Q: Which surface of the target, an XRE family transcriptional regulator from Paracoccaceae, does this minibinder cover?
The target reads: MSRANGFDRAGRGRGAASARRVTVAPVITRHAATVFWADLVARRCASREECAVVFAVTFQTACNWFDGFSCPTGDKMLMAMRMWPEEFAE
The starting binder reads: SEFEEEEEEEEFSEEEKREMKEILRKMVRKEVRRRGVSERRYRRIERIAEEMLEEVFDQSPEALFGYGFKQIMRRVRRLIEEAAEEEAQ

The predicted pose of the binder on its target:
């Protein structure tokens, strides 16, 4: 099921008759990402107001995150990864 | 209105990618210390994790990387558990 034109698309160069694809990226859906983020901010921020202050975003943006309507931008994701790395390892 | 939220970015900068790799490495090391896996196995697992992150960078919108990161760590944790079991034999 890997890419049809060989195996080197995924960073593989081996030709052995081995069984498995070596590196398989996780499957990521937008829905799962929004659920994850909503759950994270709800656990780590006491309120939508606190969330807005912590991430320096508007109150409406914080509400959208809590309600699972949007994902954060990459810089906000990195802020969370720096503050709460365990949320991304567990 | 300086707090306007825009749509998620499509790509991370090279600096951001480097930072995410550094964070990943630290998380892998923390998990390895928790389980007590040999250094040789730990370095292999760390390299595999970095390769998965590179693929996520190539395939996913920036805003989804956090969840992808969590899924990478899930797979890393399984690799660490397997390594620890093999060493106990």
């Amino acid at each position: 099921m890997s890419r049809a034109n060989g195996f080197d698309r995924a960073g593989r160069g081996r030709g052995a008759a081995s069984a498995r694809r070596v590196t398989v990226a996780p499957v990521i859906t937008r829905h799962a990402a929004t659920v994850f983020w909503a759950d994270l901010v709800a656990r780590r921020c006491a309120s939508r107001e606190e969330c807005a202050v912590v991430f320096a975003v508007t109150f409406q943006t914080a509400c959208n995150w809590f309600d699972g309507f949007s994902c954060p931008t990459g810089d906000k994701m990195l802020m969370a990864m720096r503050m709460w790395p365990e949320e991304f390892a567990e | 209105s300086e707090f306007e939220e825009e749509e998620e970015e499509e790509e991370f900068s090279e600096e951001e990618k480097r930072e995410m790799k550094e964070i990943l490495r630290k998380m892998v090391r923390k998990e390895v210390r928790r389980r007590g896996v040999s250094e040789r196995r730990y370095r292999r697992i760390e390299r595999i994790a970095e390769e998965m992150l590179e693929e996520v960078f190539d395939q996913s919108p920036e805003a989804l990387f956090g969840y992808g990161f969590k899924q990478i760590m899930r797979r890393v944790r399984r690799l660490i558990e397997e390594a620890a079991e093999e060493e106990a034999q």

A: It covers a largely nonpolar helical face, with charged residues at the rim, and part of the target's extended N-terminal stretch. The binder meets it mainly with its first and third helices. All structures here, and the direction of every binding change, are computed, with no measurement to confirm them.

Q: What do the binder replacements Phe3Ala and Gly66Ala do?

A: They are predicted to be harmless, and the starting design remains the incumbent, the best so far. Position 3, in the N-terminal loop, has no stable contact either way. In the third helix, Ala66 rests against the target's Phe36, Met77 and Phe88, which glycine only grazes, but the pair brings no net gain.

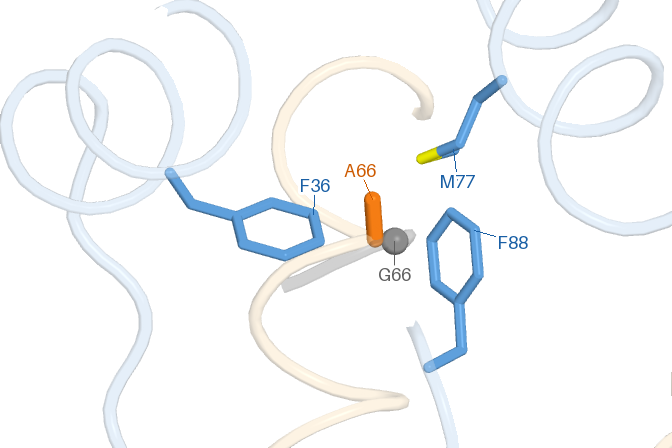
Gly66Ala beside target Phe36, Met77 and Phe88, with the old side chain gray, the new orange and target residues blue. Here and below, any dashes link polar atoms that lie close in one sampled model; a bond that most other predictions lack is treated as absent in the text.

Q: What about Phe3Gln, Glu5Asn and Glu62Asp?

A: The ranking hardly moves, so the incumbent stays. Neither new loop residue holds the target, and the shorter Asp62, in the third helix, loosens a contact with target Gly74 that seems dispensable.

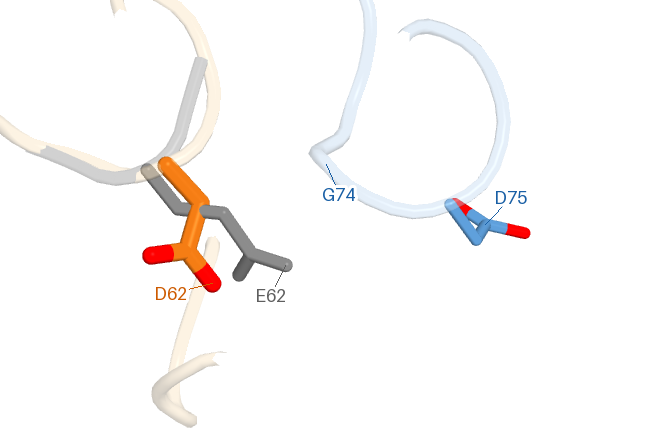
Glu62Asp near target Gly74 and Asp75.

Q: And Glu7Arg, Gln59Thr and Glu62Ala?

A: This design ranks better and becomes the incumbent. Loop position 7 and second-helix position 59 lose faint contacts, and Ala62 only brushes target Gly74. Removing negative charge near target Asp75 might help, but the contacts do not explain the gain.

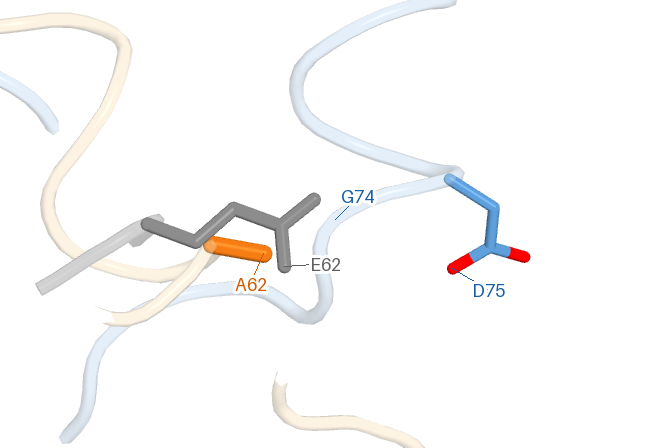
Glu62Ala near target Gly74 and Asp75.

Q: How do Met52His and Tyr67Lys fare?

A: The modelled interface deteriorates sharply, and both are discarded. Tyr67, in the third helix, lies against the target's Ala32, Ala33 and Phe36. Lysine reaches target Ile28 and Phe36 but leaves the alanines, and the binder shifts. A charged chain probably covers this nonpolar patch poorly, though His52 also loses light second-helix contacts.

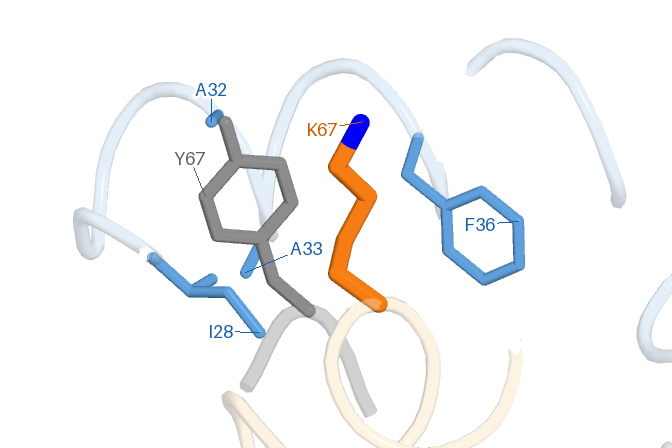
Tyr67Lys with target Ile28, Ala32, Ala33 and Phe36.

Q: What of Glu9His, Glu55Tyr and Tyr67Arg?

A: They are expected to reduce affinity and are dropped. Loop residue His9 loses a faint contact, while second-helix Tyr55 still meets target Ala25. Arg67 touches target Ile28, Ala32 and Phe36 but gives up Ala33, and the pose moves again. Both designs with a positive charge here suggest that the ring fits better, though neither isolates it.

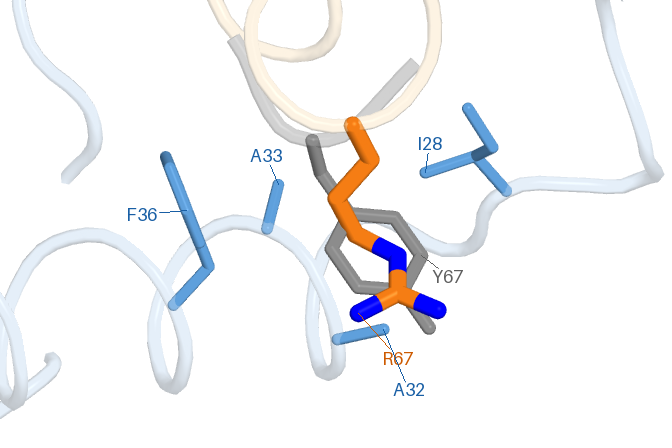
Tyr67Arg with target Ile28, Ala32, Ala33 and Phe36.

Q: What happens with Leu79Arg and Glu82Arg in the third helix?

A: Predicted binding is about unchanged, and the incumbent stands. Arg79 trades leucine's contact with target Val22 for a light touch on Thr23, and position 82 stays clear of the target. This edge appears tolerant.

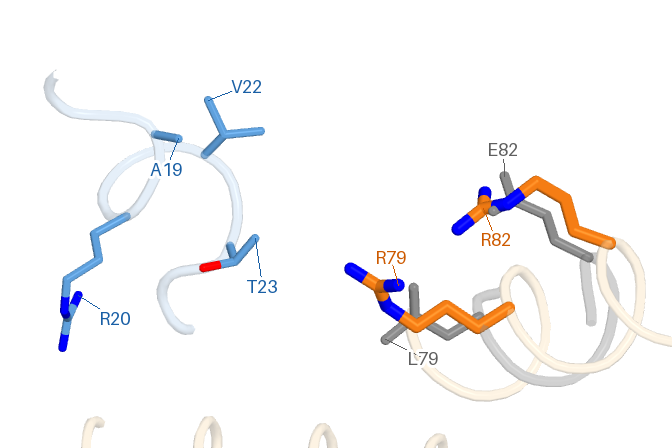
Leu79Arg and Glu82Arg near target Ala19, Arg20, Val22 and Thr23.

Q: And Met20Phe with Arg75Leu?

A: The pair is predicted to be harmful and is not kept. Phe20, in the first helix, meets target Leu78 and Met81 just as methionine does. Leu75, in the third, cannot make arginine's hydrogen bond to the backbone of target Val24. Either that loss or the rigid ring could be responsible.

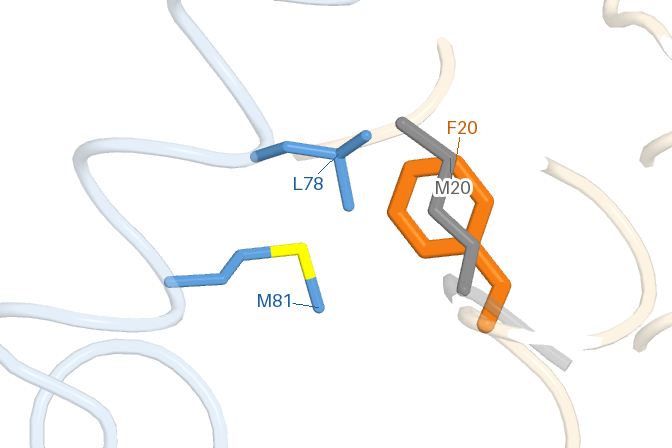
Met20Phe against target Leu78 and Met81.

Q: What follows from Glu5Asp, Phe12Ile and Ala62Glu?

A: The design ranks level with the incumbent, which stays. Asp5 loses faint contacts, and loop residue Ile12 covers target Gly74 as phenylalanine does. Restoring Glu62 has no evident cost, which weakens the idea that its removal explains the earlier gain.

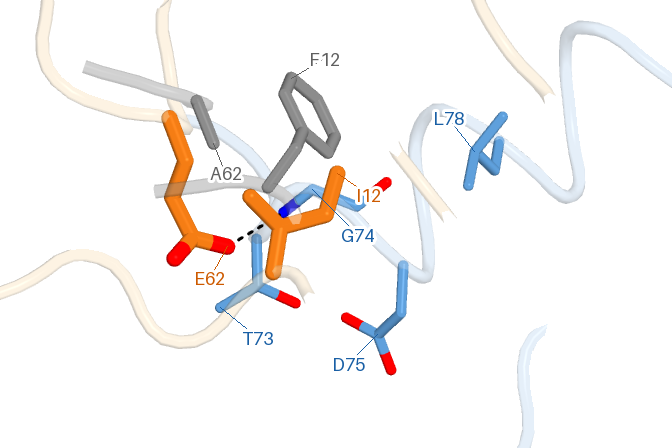
Phe12Ile and Ala62Glu near target Thr73, Gly74, Asp75 and Leu78.

Q: How about Met20Leu and Phe65Tyr?

A: These are predicted to be harmless, but are not adopted. Leu20 keeps target Met81 and releases Leu78, which binder Phe12 picks up, perhaps in compensation. In the third helix, Tyr65 loses phenylalanine's contact with target Met81.

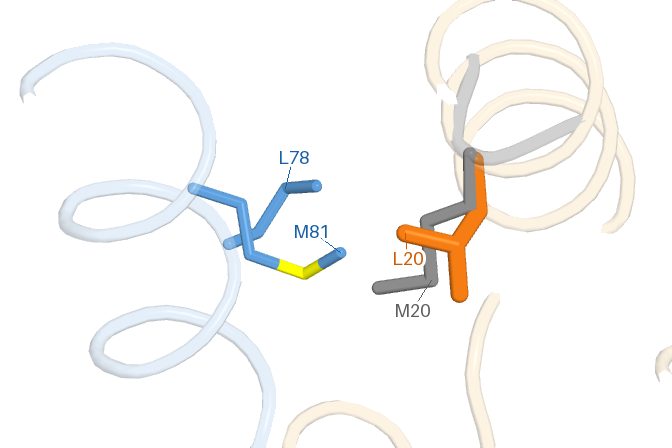
Met20Leu beside target Leu78 and Met81.

Q: And Phe12Leu with Phe65Met?

A: The modelled interface improves, giving a new incumbent. Leu12 still covers target Gly74, Met65 lacks the old contact with target Met81, and binder Ala63 settles against target Cys71. Smaller, more flexible side chains may let the binder seat more comfortably, but neither replacement can be credited alone.

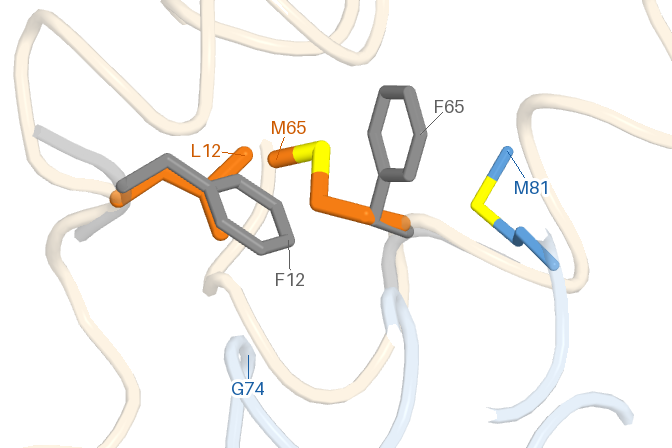
Phe12Leu and Phe65Met with target Gly74 and Met81.

Q: What do Ala63Gly and Gly66Ala do in the third helix?

A: They are expected to enhance affinity, and both are carried forward. Gly63 eases away from target Cys71, while the methyl of Ala66 fits against target Phe36, Trp37 and Met77. Binder Glu16 also gains a hydrogen bond to the backbone of target Asp75, despite their like charges. Ala66 brings no gain in its earlier pairing, so its value may depend on its neighbors.

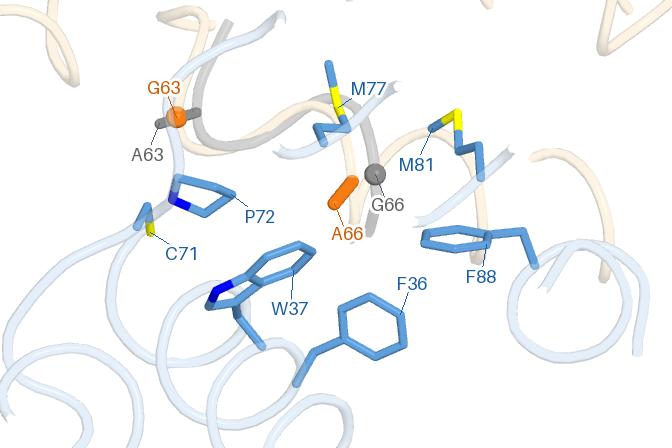
Gly66Ala and Ala63Gly among target Phe36, Trp37, Cys71, Pro72, Met77, Met81 and Phe88.

Q: What about Glu50Arg and Gly68Leu?

A: This pair is predicted to be helpful and joins the incumbent. Position 50, in the second helix, holds no target residue before or after. Leu68, in the third, skims target Thr29, whereas glycine skims Pro26 and Ile28. The binder shifts, bringing its Tyr67 onto target Thr29 and releasing second-helix contacts with target Ala25 and Pro26. The gain may come from this repositioning.

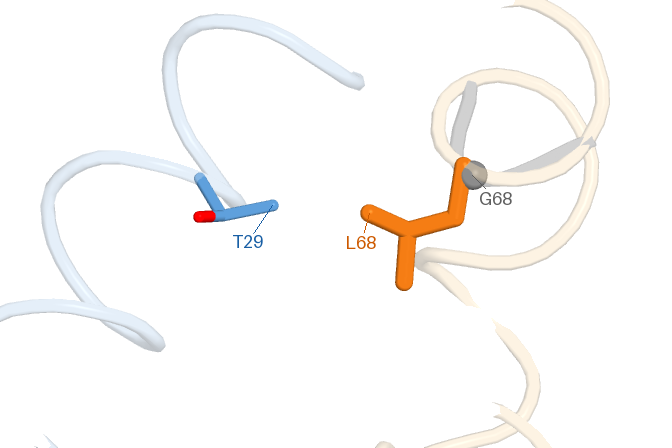
Gly68Leu near target Thr29, with the old binder laid onto the new pose.

Q: How do Phe3Ser, Met65Tyr and Lys70Ile fare?

A: The design ranks far worse and is set aside. In the incumbent, Phe3 now lies against target Val53, Ala56 and Val57, and serine loses that patch. Tyr65 keeps methionine's contact with target Met77. Third-helix Ile70 still meets target Phe36 and Phe88, but lacks the amine that hydrogen-bonds to the backbone of target Glu87 and Glu90. The pose shifts, and either loss could matter.

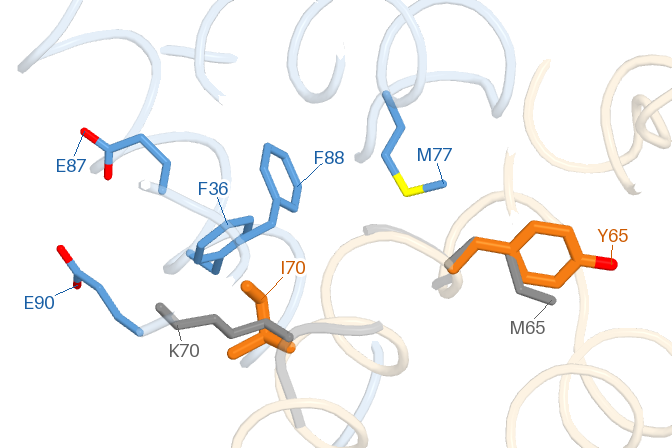
Lys70Ile and Met65Tyr with target Phe36, Met77, Glu87, Phe88 and Glu90.

Q: And Glu19Gly with Gly63Ala?

A: No clear change in affinity is expected, so the incumbent holds. First-helix Gly19 gives up a salt bridge to target Arg82 and most contact with Leu78, which binder Met20 takes over. Ala63 regains target Cys71. Unless the effects cancel, neither the bridge nor Gly63 is essential.

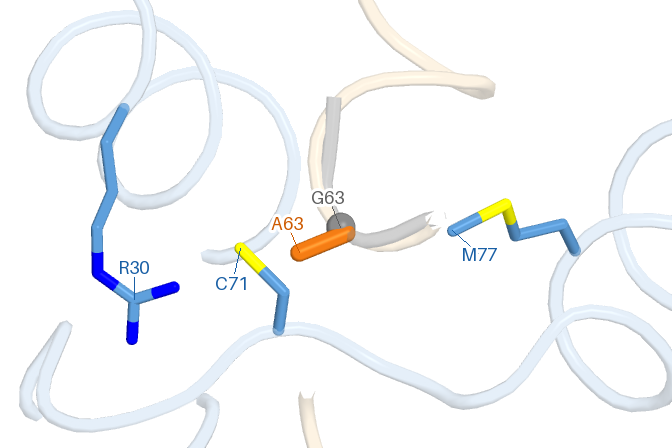
Gly63Ala near target Arg30, Cys71 and Met77, with the old binder laid onto the new pose.

Q: What comes of Ala62Gly and Ala66Val?

A: A large drop in affinity is predicted, and neither is kept. Position 62 is marginal with either residue. Val66 touches target Met77 and Phe88 but loses Phe36 and Trp37, and the binder shifts, breaking the salt bridge from its Glu8 to target Arg30. Branched valine is probably too bulky here, though glycine may also weaken the helix.

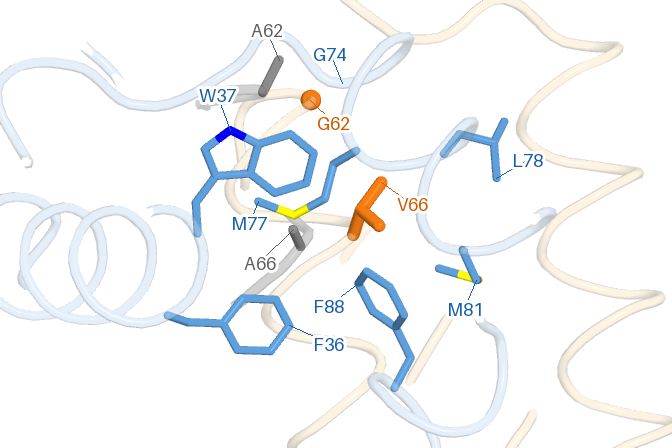
Ala66Val and Ala62Gly among target Phe36, Trp37, Gly74, Met77, Leu78, Met81 and Phe88.

Q: What of Glu8Pro, Met27Ala and Glu55Leu?

A: Together they are predicted to be harmful, leaving the incumbent in place. Pro8 cannot form the loop's salt bridge with target Arg30. In the first helix, Met27 spans target Pro85, Phe88 and Ala89, whereas alanine scarcely reaches Ala89. Position 55 is out of contact either way. The pose moves, plausibly because of those lost anchors.

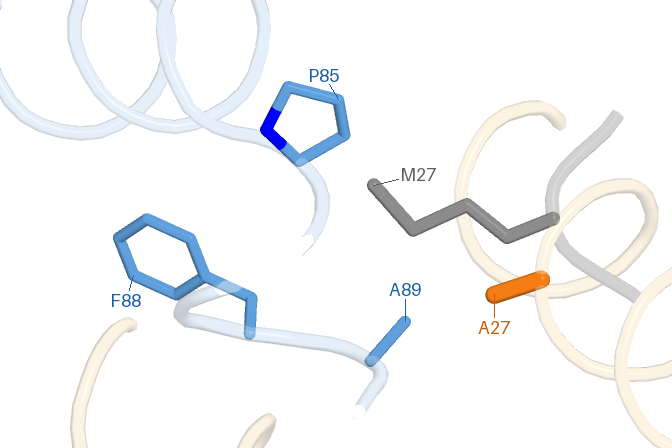
Met27Ala beside target Pro85, Phe88 and Ala89.

Q: And Gly63Met with Met73Leu?

A: The modelled interface deteriorates, so both are dropped. Met63 adds contact with target Arg30 and Cys71, but binder Ala66 leaves target Trp37, suggesting that the long side chain props up the third helix. Further along it, Leu73 keeps target Phe88 but loses Ala89, which may also contribute.

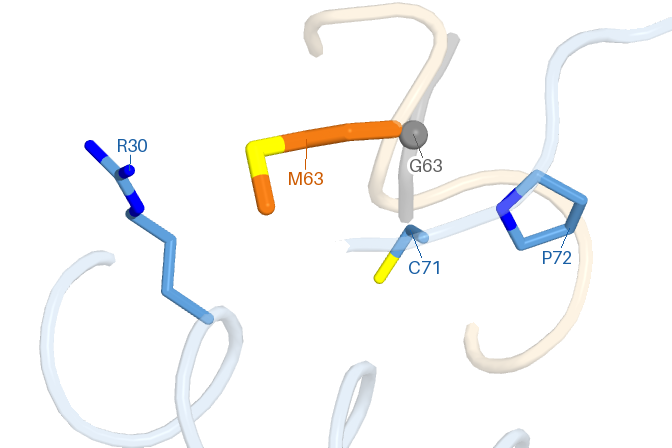
Gly63Met near target Arg30, Cys71 and Pro72.

Q: How about Glu16Arg, Glu19Asn and Met27Asn, all in the first helix?

A: This design ranks far worse and is not retained. The prediction cannot place the binder reliably, so the new contacts are unknown. In the incumbent, the glutamates flank target Leu78 and make polar links to target Asp75 and Arg82, while Met27 covers a nonpolar patch. Changing them all may remove too much support.

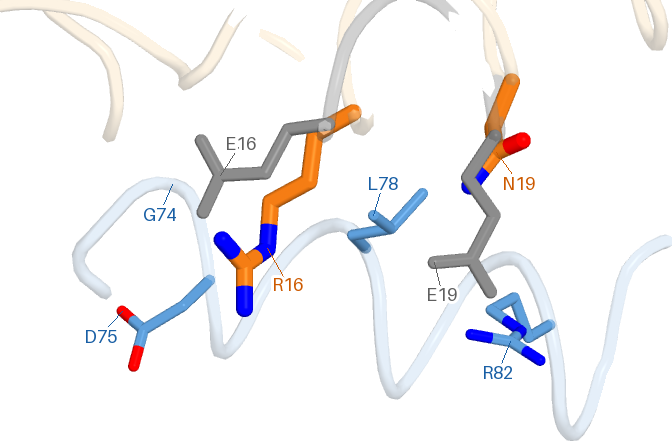
Glu16Arg and Glu19Asn with target Gly74, Asp75, Leu78 and Arg82.

Q: What do Glu4Ile, Glu16Leu and Glu19Asp do?

A: They are expected to reduce affinity, and the incumbent stays. In the loop, Ile4 loses glutamate's salt bridge to target Lys76 and the backbone hydrogen bonds with target Ala56 and Thr58. Leu16 keeps target Gly74 and Leu78 but loses the hydrogen bond to Asp75. Asp19 preserves the bridge to target Arg82, so the other replacements are likelier causes. The binder also shifts.

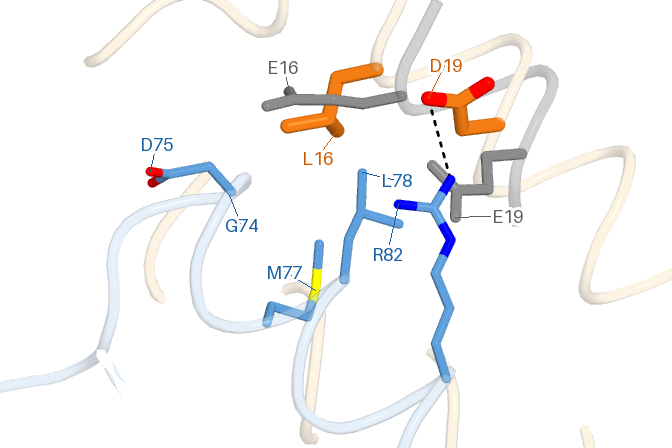
Glu16Leu and Glu19Asp with target Gly74, Asp75, Met77, Leu78 and Arg82.

Q: Which design is best overall?

A: The incumbent formed by adding Glu50Arg and Gly68Leu, which ranks far better than the start and has a confidently predicted interface. It also carries Glu7Arg, Phe12Leu, Gln59Thr, Glu62Ala, Ala63Gly, Phe65Met and Gly66Ala.
Its sequence is: SEFEEEREEEELSEEEKREMKEILRKMVRKEVRRRGVSERRYRRIERIAREMLEEVFDTSPAGLMAYLFKQIMRRVRRLIEEAAEEEAQ

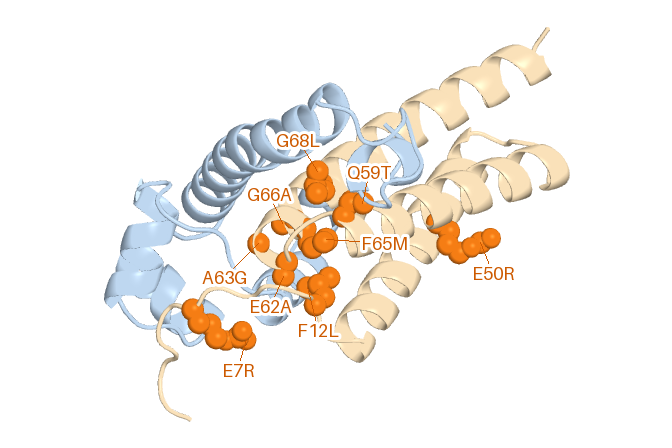
The final complex, with the target pale blue, the binder pale orange and side chains that differ from the start as orange spheres.

Q: What does this target want from a binder?

A: The predictions favor a close, nonpolar fit along the binder's third helix: a small Ala66 against target Phe36, Trp37 and Met77, an aromatic Tyr67 over target Ala32 and Ala33, and glycine or alanine at 63. Binder Met27, Phe69 and Met73 gather around target Phe88, and the flexible Leu12 and Met65 meet target Met77.

Around that core, they favor Lys70 bonding to the target's C-terminal backbone, Glu16 bonding to the backbone of target Asp75, and a loop in which Phe3 covers a nonpolar patch while Glu4 and Glu8 pair with target Lys76 and Arg30.

They disfavor bulk at 63 or 66, positive charge at 67, a short or polar residue at 27, and swapping the polar anchors for nonpolar residues. Since the replacements come in groups, each of these preferences remains an inference.